# Substitutions in a minibinder against a Rhodobacter thioesterase domain-containing protein

The starting design was a 71-residue minibinder aimed at a thioesterase domain-containing protein from an unclassified Rhodobacter. All structures and binding changes described here were computed, not observed.

Target sequence: MAGIVYYANYLKFIERARSAFVRNLGIDQNDLRKRHGTIFAVRKVVADYLKPAIFEDQLTVVTSPQSVTSARLILNQDVMRRDMLLFRAEVTLVYLSPSGRPLRLPSAVLAAATVGAVKLAGTI

Starting binder: SNVVEIRRTVDDYEVEVEIDTERMVIVIRLRNLKNGDHLSIVLEFYRENPMTPEELEEEAEEIVRTFLRLQ

Here is the predicted structure of the unmutated complex.
Amino acid sequence: MAGIVYYANYLKFIERARSAFVRNLGIDQNDLRKRHGTIFAVRKVVADYLKPAIFEDQLTVVTSPQSVTSARLILNQDVMRRDMLLFRAEVTLVYLSPSGRPLRLPSAVLAAATVGAVKLAGTI
Amino acid sequence: SNVVEIRRTVDDYEVEVEIDTERMVIVIRLRNLKNGDHLSIVLEFYRENPMTPEELEEEAEEIVRTFLRLQ
């Protein structure tokens, strides 16, 4: 166990990167929650754990759109140590009402299909 | 068998965990009992760093705790 970072830490790191990606689209999630009570929720994560990270590794999350529909935003999130791929996830996001019902994605999200990858550097 | 199945309720969530120790795969399903929202997590581990069944269970527990805290 010494020096090995738990798998859940990758999930926390990519969650921060997703927040940055959505903000980069011009979406203020806090404002949406306050005004409409709506949230973006993760519906599915399919991930490959390829190599372990070491405590205090300097890593980059590369987040890119894989597909965008009116109902779902699917992102690819790669965690890199320089050029080495450590972890790869396909993440499905949905937009939910206060009661938890699926809503049509905001129009700003539909533009995600044309944006490039967004990088977030950090320490795990 | 090579499959460990765990089902329990934590707070307002039904939690199902399946661990296939031969394929090195963890499947976690969370369902919010109040509104029916659900999440599926499928994790595949490469054999370069094999994990024991006990290590896989510990990882699954930490993942569940992480997602429930984020909710």
């Amino acid at each position: 166990m010494a020096g090995i970072v738990y798998y859940a830490n990758y999930l926390k790191f990519i969650e921060r990167a997703r927040s940055a990606f959505v903000r980069n689209l011009g979406i203020d999630q806090n404002d949406l929650r306050k005004r409409h009570g709506t949230i973006f929720a993760v519906r599915k994560v399919v991930a490959d754990y390829l190599k372990p990270a070491i405590f205090e590794d300097q890593l980059t999350v590369v987040t890119s759109p894989q597909s965008v529909t009116s109902a779902r935003l699917i992102l690819n999130q790669d965690v890199m140590r320089r050029d080495m791929l450590l972890f790869r996830a396909e993440v499905t996001l949905v937009y939910l009402s206060p009661s938890g019902r699926p809503l049509r994605l905001p129009s700003a999200v539909l533009a995600a299909a044309t944006v490039g990858a967004v990088k977030l550097a950090g320490t795990i | 068998s090579n499959v460990v199945e765990i089902r329990r309720t934590v707070d307002d969530y039904e939690v199902e965990v399946e661990i296939d120790t031969e394929r090195m795969v963890i499947v976690i399903r969370l369902r919010n009992l109040k509104n029916g929202d659900h999440l599926s997590i499928v994790l595949e581990f490469y054999r370069e760093n094999p994990m024991t069944p006990e290590e896989l269970e510990e990882e699954a527990e930490e993942i569940v705790r992480t997602f429930l805290r984020l909710q």

The binder's fourth strand lay along a target strand, with Ser40, Val42, Glu44 and Tyr46 forming backbone hydrogen bonds to target Arg43, Val45, Ala47 and Tyr49. Asp37 added a salt bridge to target Arg43, and the binder's first helix rested against target Tyr7, Ala8, Leu11 and Lys12.

Each variant was made from the incumbent, the best design so far, and compared with it. Residues belong to the binder unless labelled as the target's.

## p.Ile41Leu

The predicted verdict on p.Ile41Leu was an improved binder. This fourth-strand position packed against target Val45 before and after, while nearby Leu43 gained contact with target Tyr49. Moving the side chain's branch point may have let the hydrophobic surfaces settle together. The variant became the incumbent.

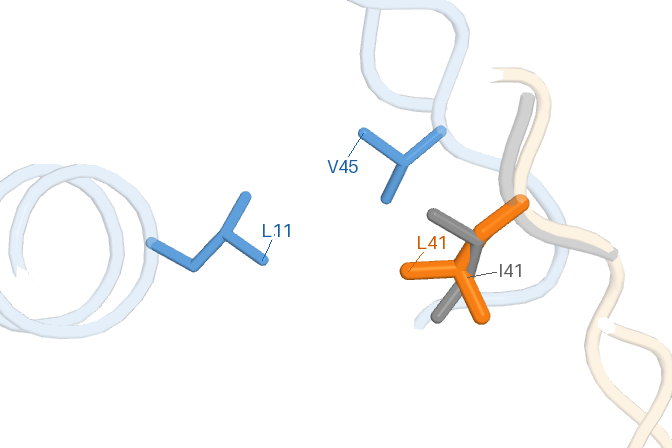
Close-up of p.Ile41Leu with target Leu11 and Val45, showing the old side chain in gray, the new in orange and target residues in blue. In every panel, a dashed line is a polar contact in that particular model; the text follows the consensus of the predictions, so the two can differ.

## p.Phe45Gly

Relative to the incumbent, p.Phe45Gly seemed in the model to strongly disfavor complex formation. Phe45, on the fourth strand, had packed against target Tyr7 and Tyr49; the variant had no reliable placement. Glycine removes the ring and loosens the backbone, and either could have mattered.

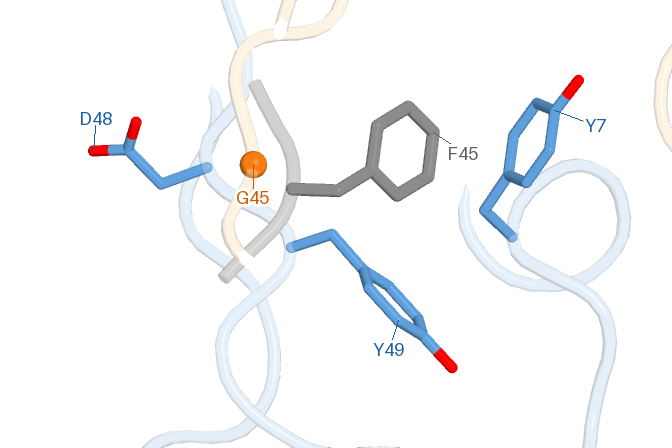
Position of p.Phe45Gly beside target Tyr7, Asp48 and Tyr49.

## p.His38Ala + p.Leu70Asn

Carrying p.His38Ala + p.Leu70Asn, the binder was predicted to bind far worse. Strand residue His38 had touched target Arg43 and hydrogen-bonded to it through the backbone, while helical Leu70 had leaned on target Glu15. The complex became uncertain, and neither substitution could be singled out.

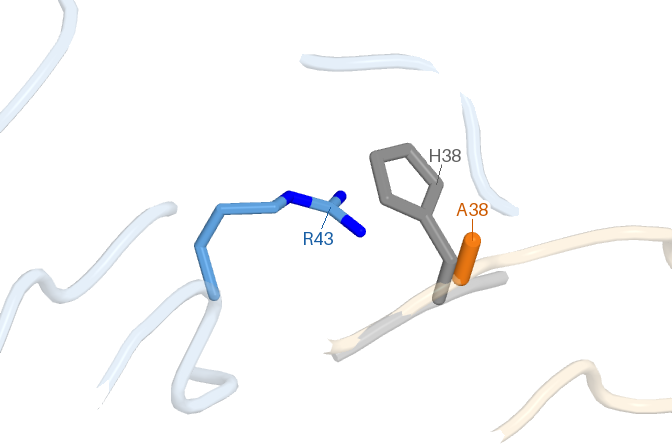
Close-up of p.His38Ala with target Arg43.

## p.Phe45Lys

Substitution p.Phe45Lys weakened the computed association. Lysine only grazed target Tyr7 and Tyr49, and Met51 lost contact with that Tyr7. A flexible, charged chain was probably a poor replacement for a flat ring against two tyrosines.

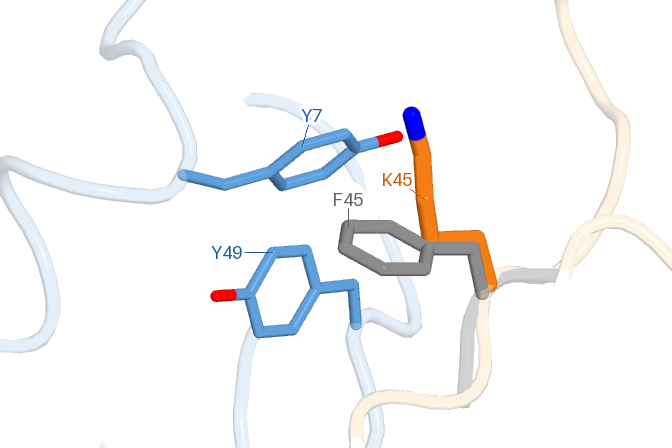
Position of p.Phe45Lys beside target Tyr7 and Tyr49.

## p.His38Gln + p.Leu43Val

For p.His38Gln + p.Leu43Val, the predicted outcome was a large loss of affinity. His38 had contacted target Arg43, and Leu43, further along the strand, target Tyr49. No dependable binding mode emerged. Valine's shorter reach might have contributed, but so might the loss of histidine.

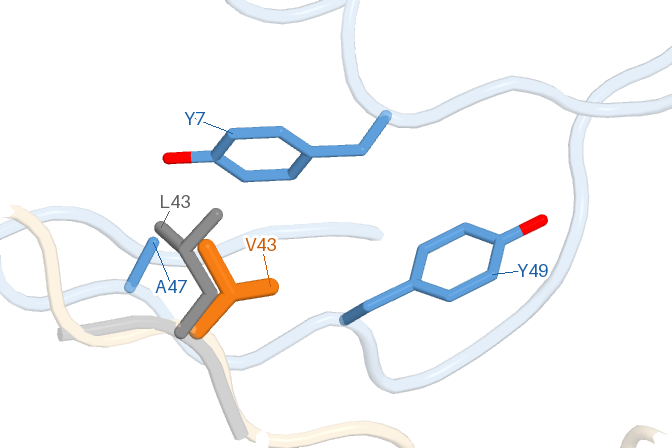
Close-up of p.Leu43Val with target Tyr7, Ala47 and Tyr49.

## p.Leu43Ile

In the model, p.Leu43Ile made the binder bind worse. The side chain switched from target Tyr49 to target Tyr7. Glu59 and Ile63 gained contacts around that Tyr7, while Met51 lost its own. Since the two isomers are similarly hydrophobic, shape was the likely issue.

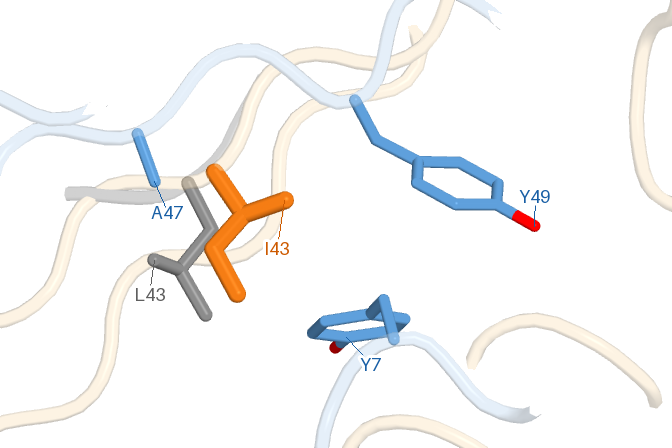
Position of p.Leu43Ile among target Tyr7, Ala47 and Tyr49.

## p.Leu43Met

The computed verdict on p.Leu43Met was a severely impaired binder. Where leucine had met target Tyr49, the longer, unbranched methionine gave no trustworthy complex, again suggesting that hydrophobicity alone was insufficient.

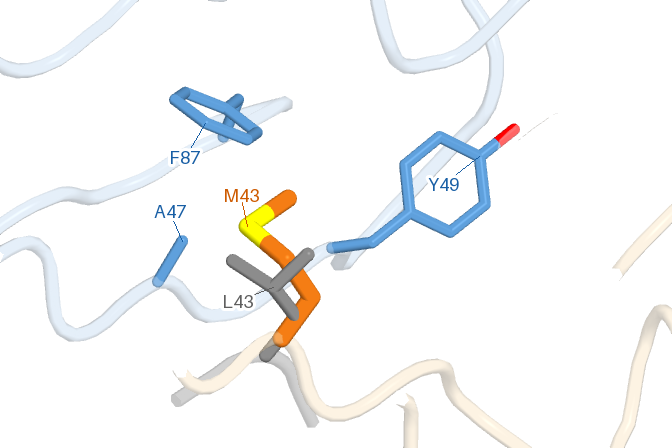
Close-up of p.Leu43Met with target Ala47, Tyr49 and Phe87.

## p.Ile63Val + p.Phe67Leu

Together, p.Ile63Val + p.Phe67Leu appeared to strongly disfavor the modelled complex. In the incumbent's helix, Ile63 touched target Ala8 and Phe67 had no consistent target partner. The variant could not be placed reliably. Shrinking both may have undermined the binder's own packing.

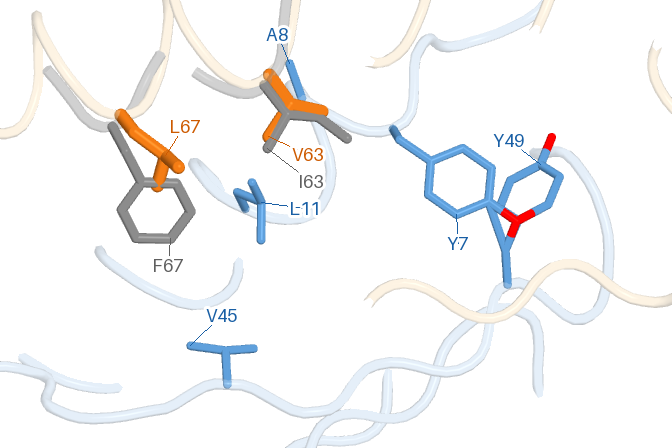
Positions of p.Ile63Val + p.Phe67Leu near target Tyr7, Ala8 and Leu11.

## p.Phe45Val

With p.Phe45Val, the binder was expected to bind worse than the incumbent. Valine reached target Tyr7 but not target Tyr49, and Val42 lost its packing on target Val46. New contacts from Leu43 to target Ala47 and Phe67 to target Val45 apparently did not compensate.

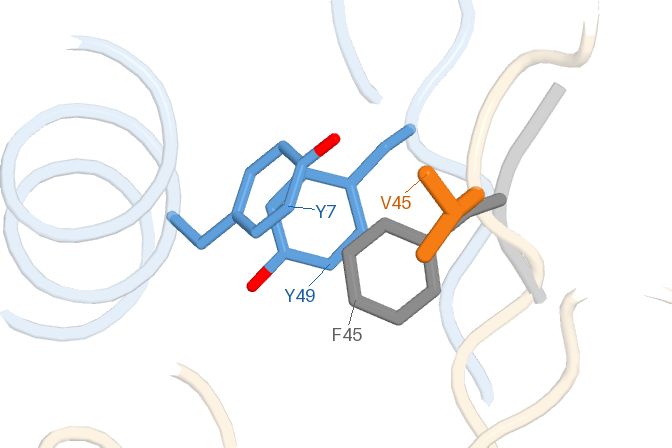
Close-up of p.Phe45Val with target Tyr7 and Tyr49.

## p.Ile63Met + p.Phe67Val

The pair p.Ile63Met + p.Phe67Val greatly weakened the predicted association. It replaced the helix's Ile63 contact with target Ala8 and removed the Phe67 ring, leaving the binding mode unresolved. As with the earlier pair here, the individual effects were inseparable.

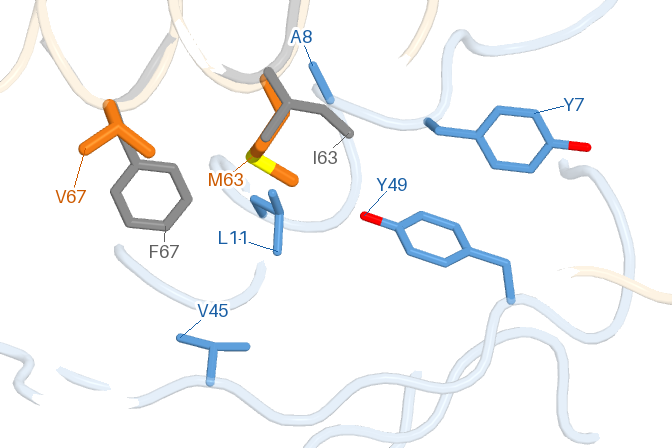
The p.Ile63Met + p.Phe67Val variant laid onto the earlier design's pose, near target Tyr7, Ala8 and Leu11.

## p.Val42Ala

The prediction for p.Val42Ala was a steep loss of affinity. Val42 had packed on target Val46 and made backbone bonds to target Val45 and Ala47; the variant found no convincing position. Alanine retains those backbone groups but is smaller and favors strands less, which may have destabilized the pairing.

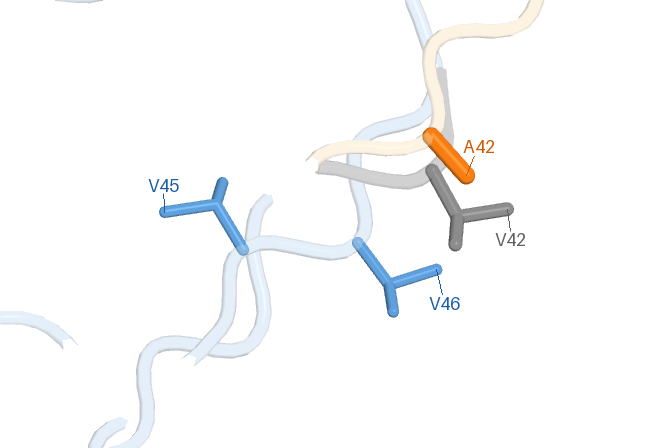
Close-up of p.Val42Ala with target Val45 and Val46.

## p.Tyr46Trp

Introducing p.Tyr46Trp made the modelled binder bind far worse. Tyr46 had closed the strand pairing through backbone bonding to target Tyr49. Tryptophan left the placement uncertain, possibly through its bulk, though that backbone contact did not explain the result.

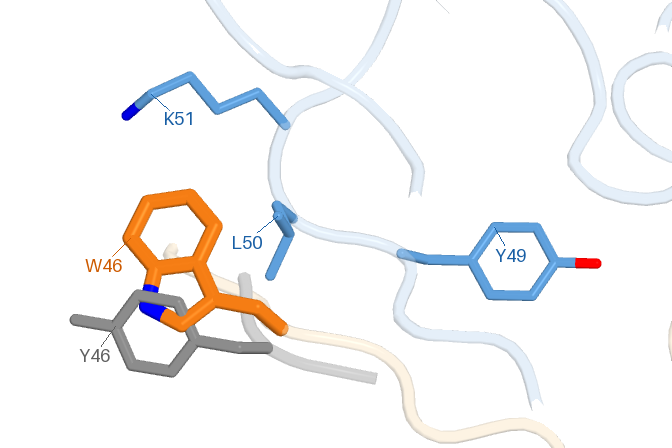
Position of p.Tyr46Trp beside target Tyr49, Leu50 and Lys51.

## p.Leu43Phe

For p.Leu43Phe, the predicted verdict was a greatly impaired binder. Leucine's packing on target Tyr49 gave way to an unreliable complex. Alongside isoleucine and methionine, this suggested a space fitted closely to leucine's shape.

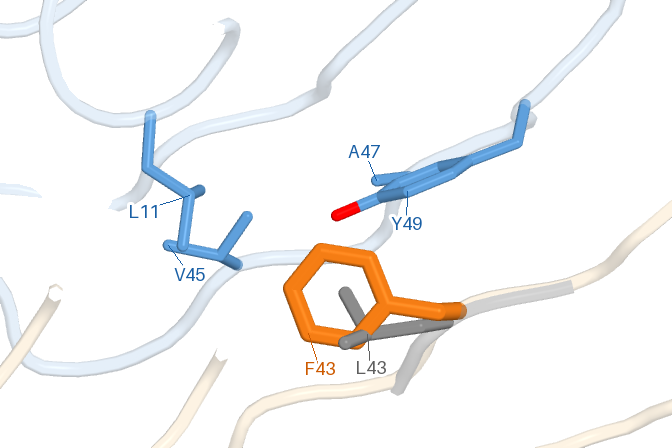
Close-up of p.Leu43Phe with target Leu11, Val45, Ala47 and Tyr49.

## p.Ser40Thr + p.Arg47Met

Relative to the incumbent, p.Ser40Thr + p.Arg47Met seemed to favor the computed complex. Threonine, a good strand former, kept serine's backbone bonds to target Arg43 and Val45. In the following loop, Met47 packed on target Tyr7, where arginine had lacked a steady partner, and Tyr46 gained contact with target Asp48. Either substitution could have helped, and both were carried forward.

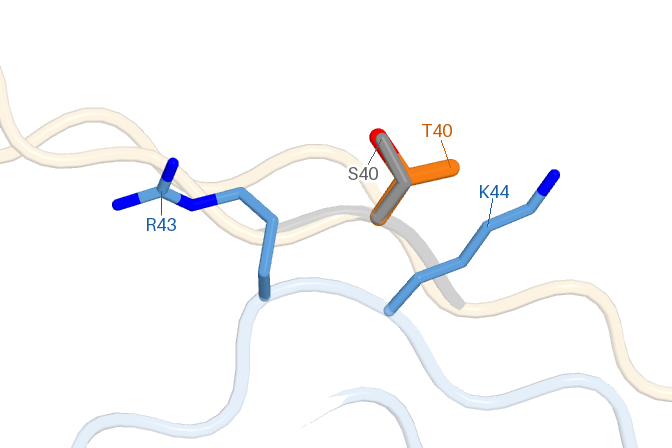
Close-up of p.Ser40Thr with target Arg43 and Lys44.

## p.Phe45Leu

Carrying p.Phe45Leu, the binder was predicted to bind much worse. Leucine still touched target Tyr7 and Tyr49, and Glu59 gained target Tyr6, so the contacts did not explain the drop. Every replacement at position 45 had lacked an aromatic ring, hinting that the ring itself mattered.

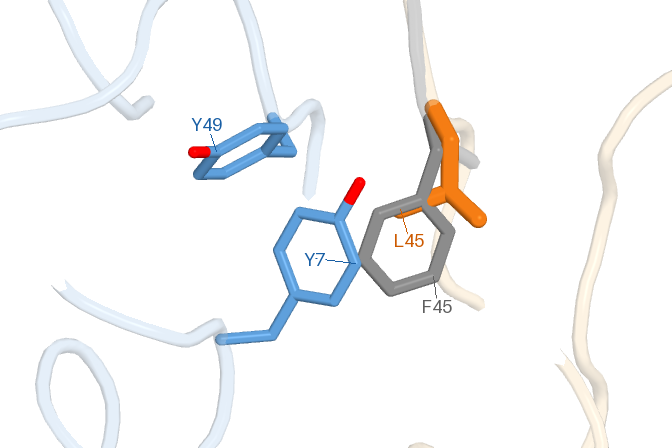
Position of p.Phe45Leu beside target Tyr7 and Tyr49.

## p.Glu59Trp

Substitution p.Glu59Trp left the predicted association about unchanged. On the helix, glutamate had packed against target Tyr7, and tryptophan reached target Tyr49 as well. The added contact brought no evident advantage, so Glu59 stayed.

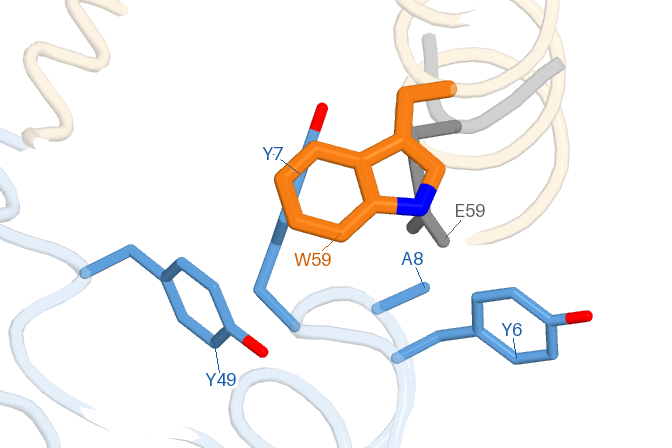
Close-up of p.Glu59Trp with target Tyr6, Tyr7, Ala8 and Tyr49.

## p.Glu44Lys

For p.Glu44Lys, the predicted outcome was a large gain of affinity. Glu44 had placed a negative charge near target Asp48. Lysine kept the strand's backbone bonds to target Ala47 and Tyr49 and probably relieved that repulsion, although no salt bridge appeared.

Tyr46 gained a hydrogen bond to target Asp48, Asn49 gained one to target Tyr7, and Glu48 packed on target Lys51. Asp37 lost contact with target Leu96, and Met47 with target Tyr7. This variant became the incumbent.

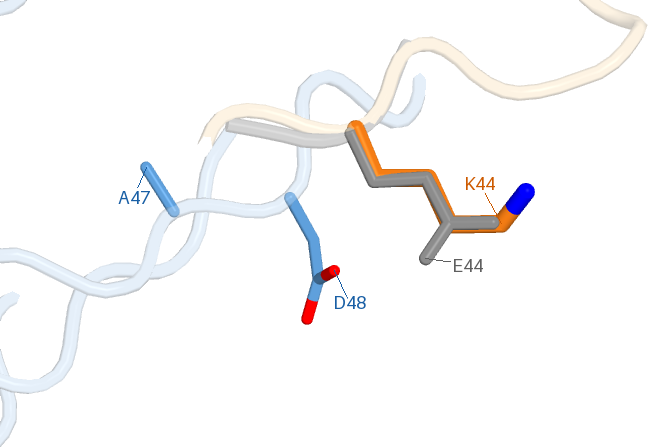
Close-up of p.Glu44Lys with target Ala47 and Asp48.

## p.Leu39Gln + p.Leu70Met

In the model, p.Leu39Gln + p.Leu70Met made the binder bind better. Strand residue 39 traded packing on target Val42, Arg43 and Lys44 for a hydrogen bond to the target Val42 backbone. On the helix, Met70 kept leucine's contacts with target Lys12 and Glu15 and also reached target Leu11.

Phe67 now touched target Leu11 and Met47 regained target Tyr7, while the new Glu48 and Asn49 contacts disappeared. Both substitutions were kept, their separate contributions unknown.

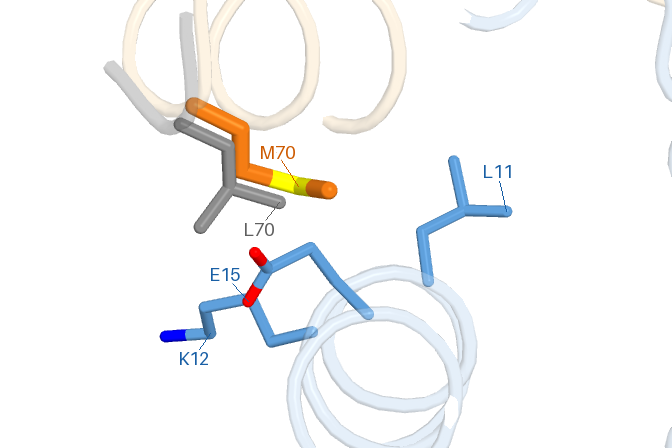
Close-up of p.Leu70Met with target Leu11, Lys12 and Glu15.

## p.Thr66Trp

The computed verdict on p.Thr66Trp was an impaired binder. Helical Thr66 had packed on target Ala8 and Lys12, whereas tryptophan met target Leu11 and Lys12. Met51 gained target Tyr7, but Phe67 and Met70 lost target Leu11, and Gln39 lost its hydrogen bond. The bulky ring may have displaced its neighbors.

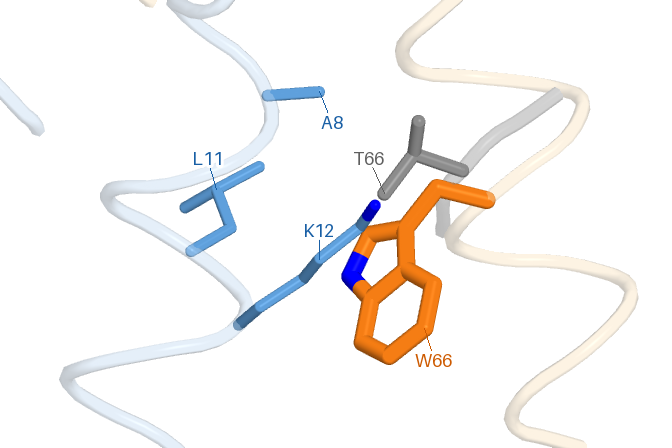
Position of p.Thr66Trp among target Ala8, Leu11 and Lys12.

## The final design and what the target wants

The best design carried p.Leu39Gln + p.Ser40Thr + p.Ile41Leu + p.Glu44Lys + p.Arg47Met + p.Leu70Met. It was predicted to bind far better than the start, with a confidently modelled interface.

Final binder: SNVVEIRRTVDDYEVEVEIDTERMVIVIRLRNLKNGDHQTLVLKFYMENPMTPEELEEEAEEIVRTFLRMQ

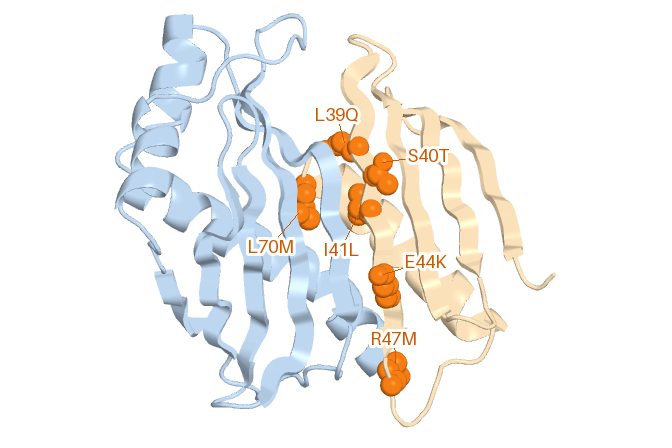
The final complex, with the target pale blue, the binder pale orange and side chains differing from the start as orange spheres.

The predictions favored a binder strand paired with the target from Arg43 to Tyr49, through Thr40, Val42, Lys44 and Tyr46. They preferred lysine to an acid beside target Asp48, and specific hydrophobic shapes: Leu41 on target Val45, Val42 on target Val46, Leu43 on target Tyr49, and aromatic Phe45 against target Tyr7 and Tyr49.

The favored helix placed Ile63 and a compact Thr66 on target Ala8, with Phe67 and Met70 on target Leu11. Support for Gln39, Thr40, Met47 and Met70, and for retaining His38, Ile63 and Phe67, came only from paired substitutions.

The predictions argued against reshaping Leu43, removing the Phe45 ring, trimming Val42, or putting tryptophan at positions 46 or 66.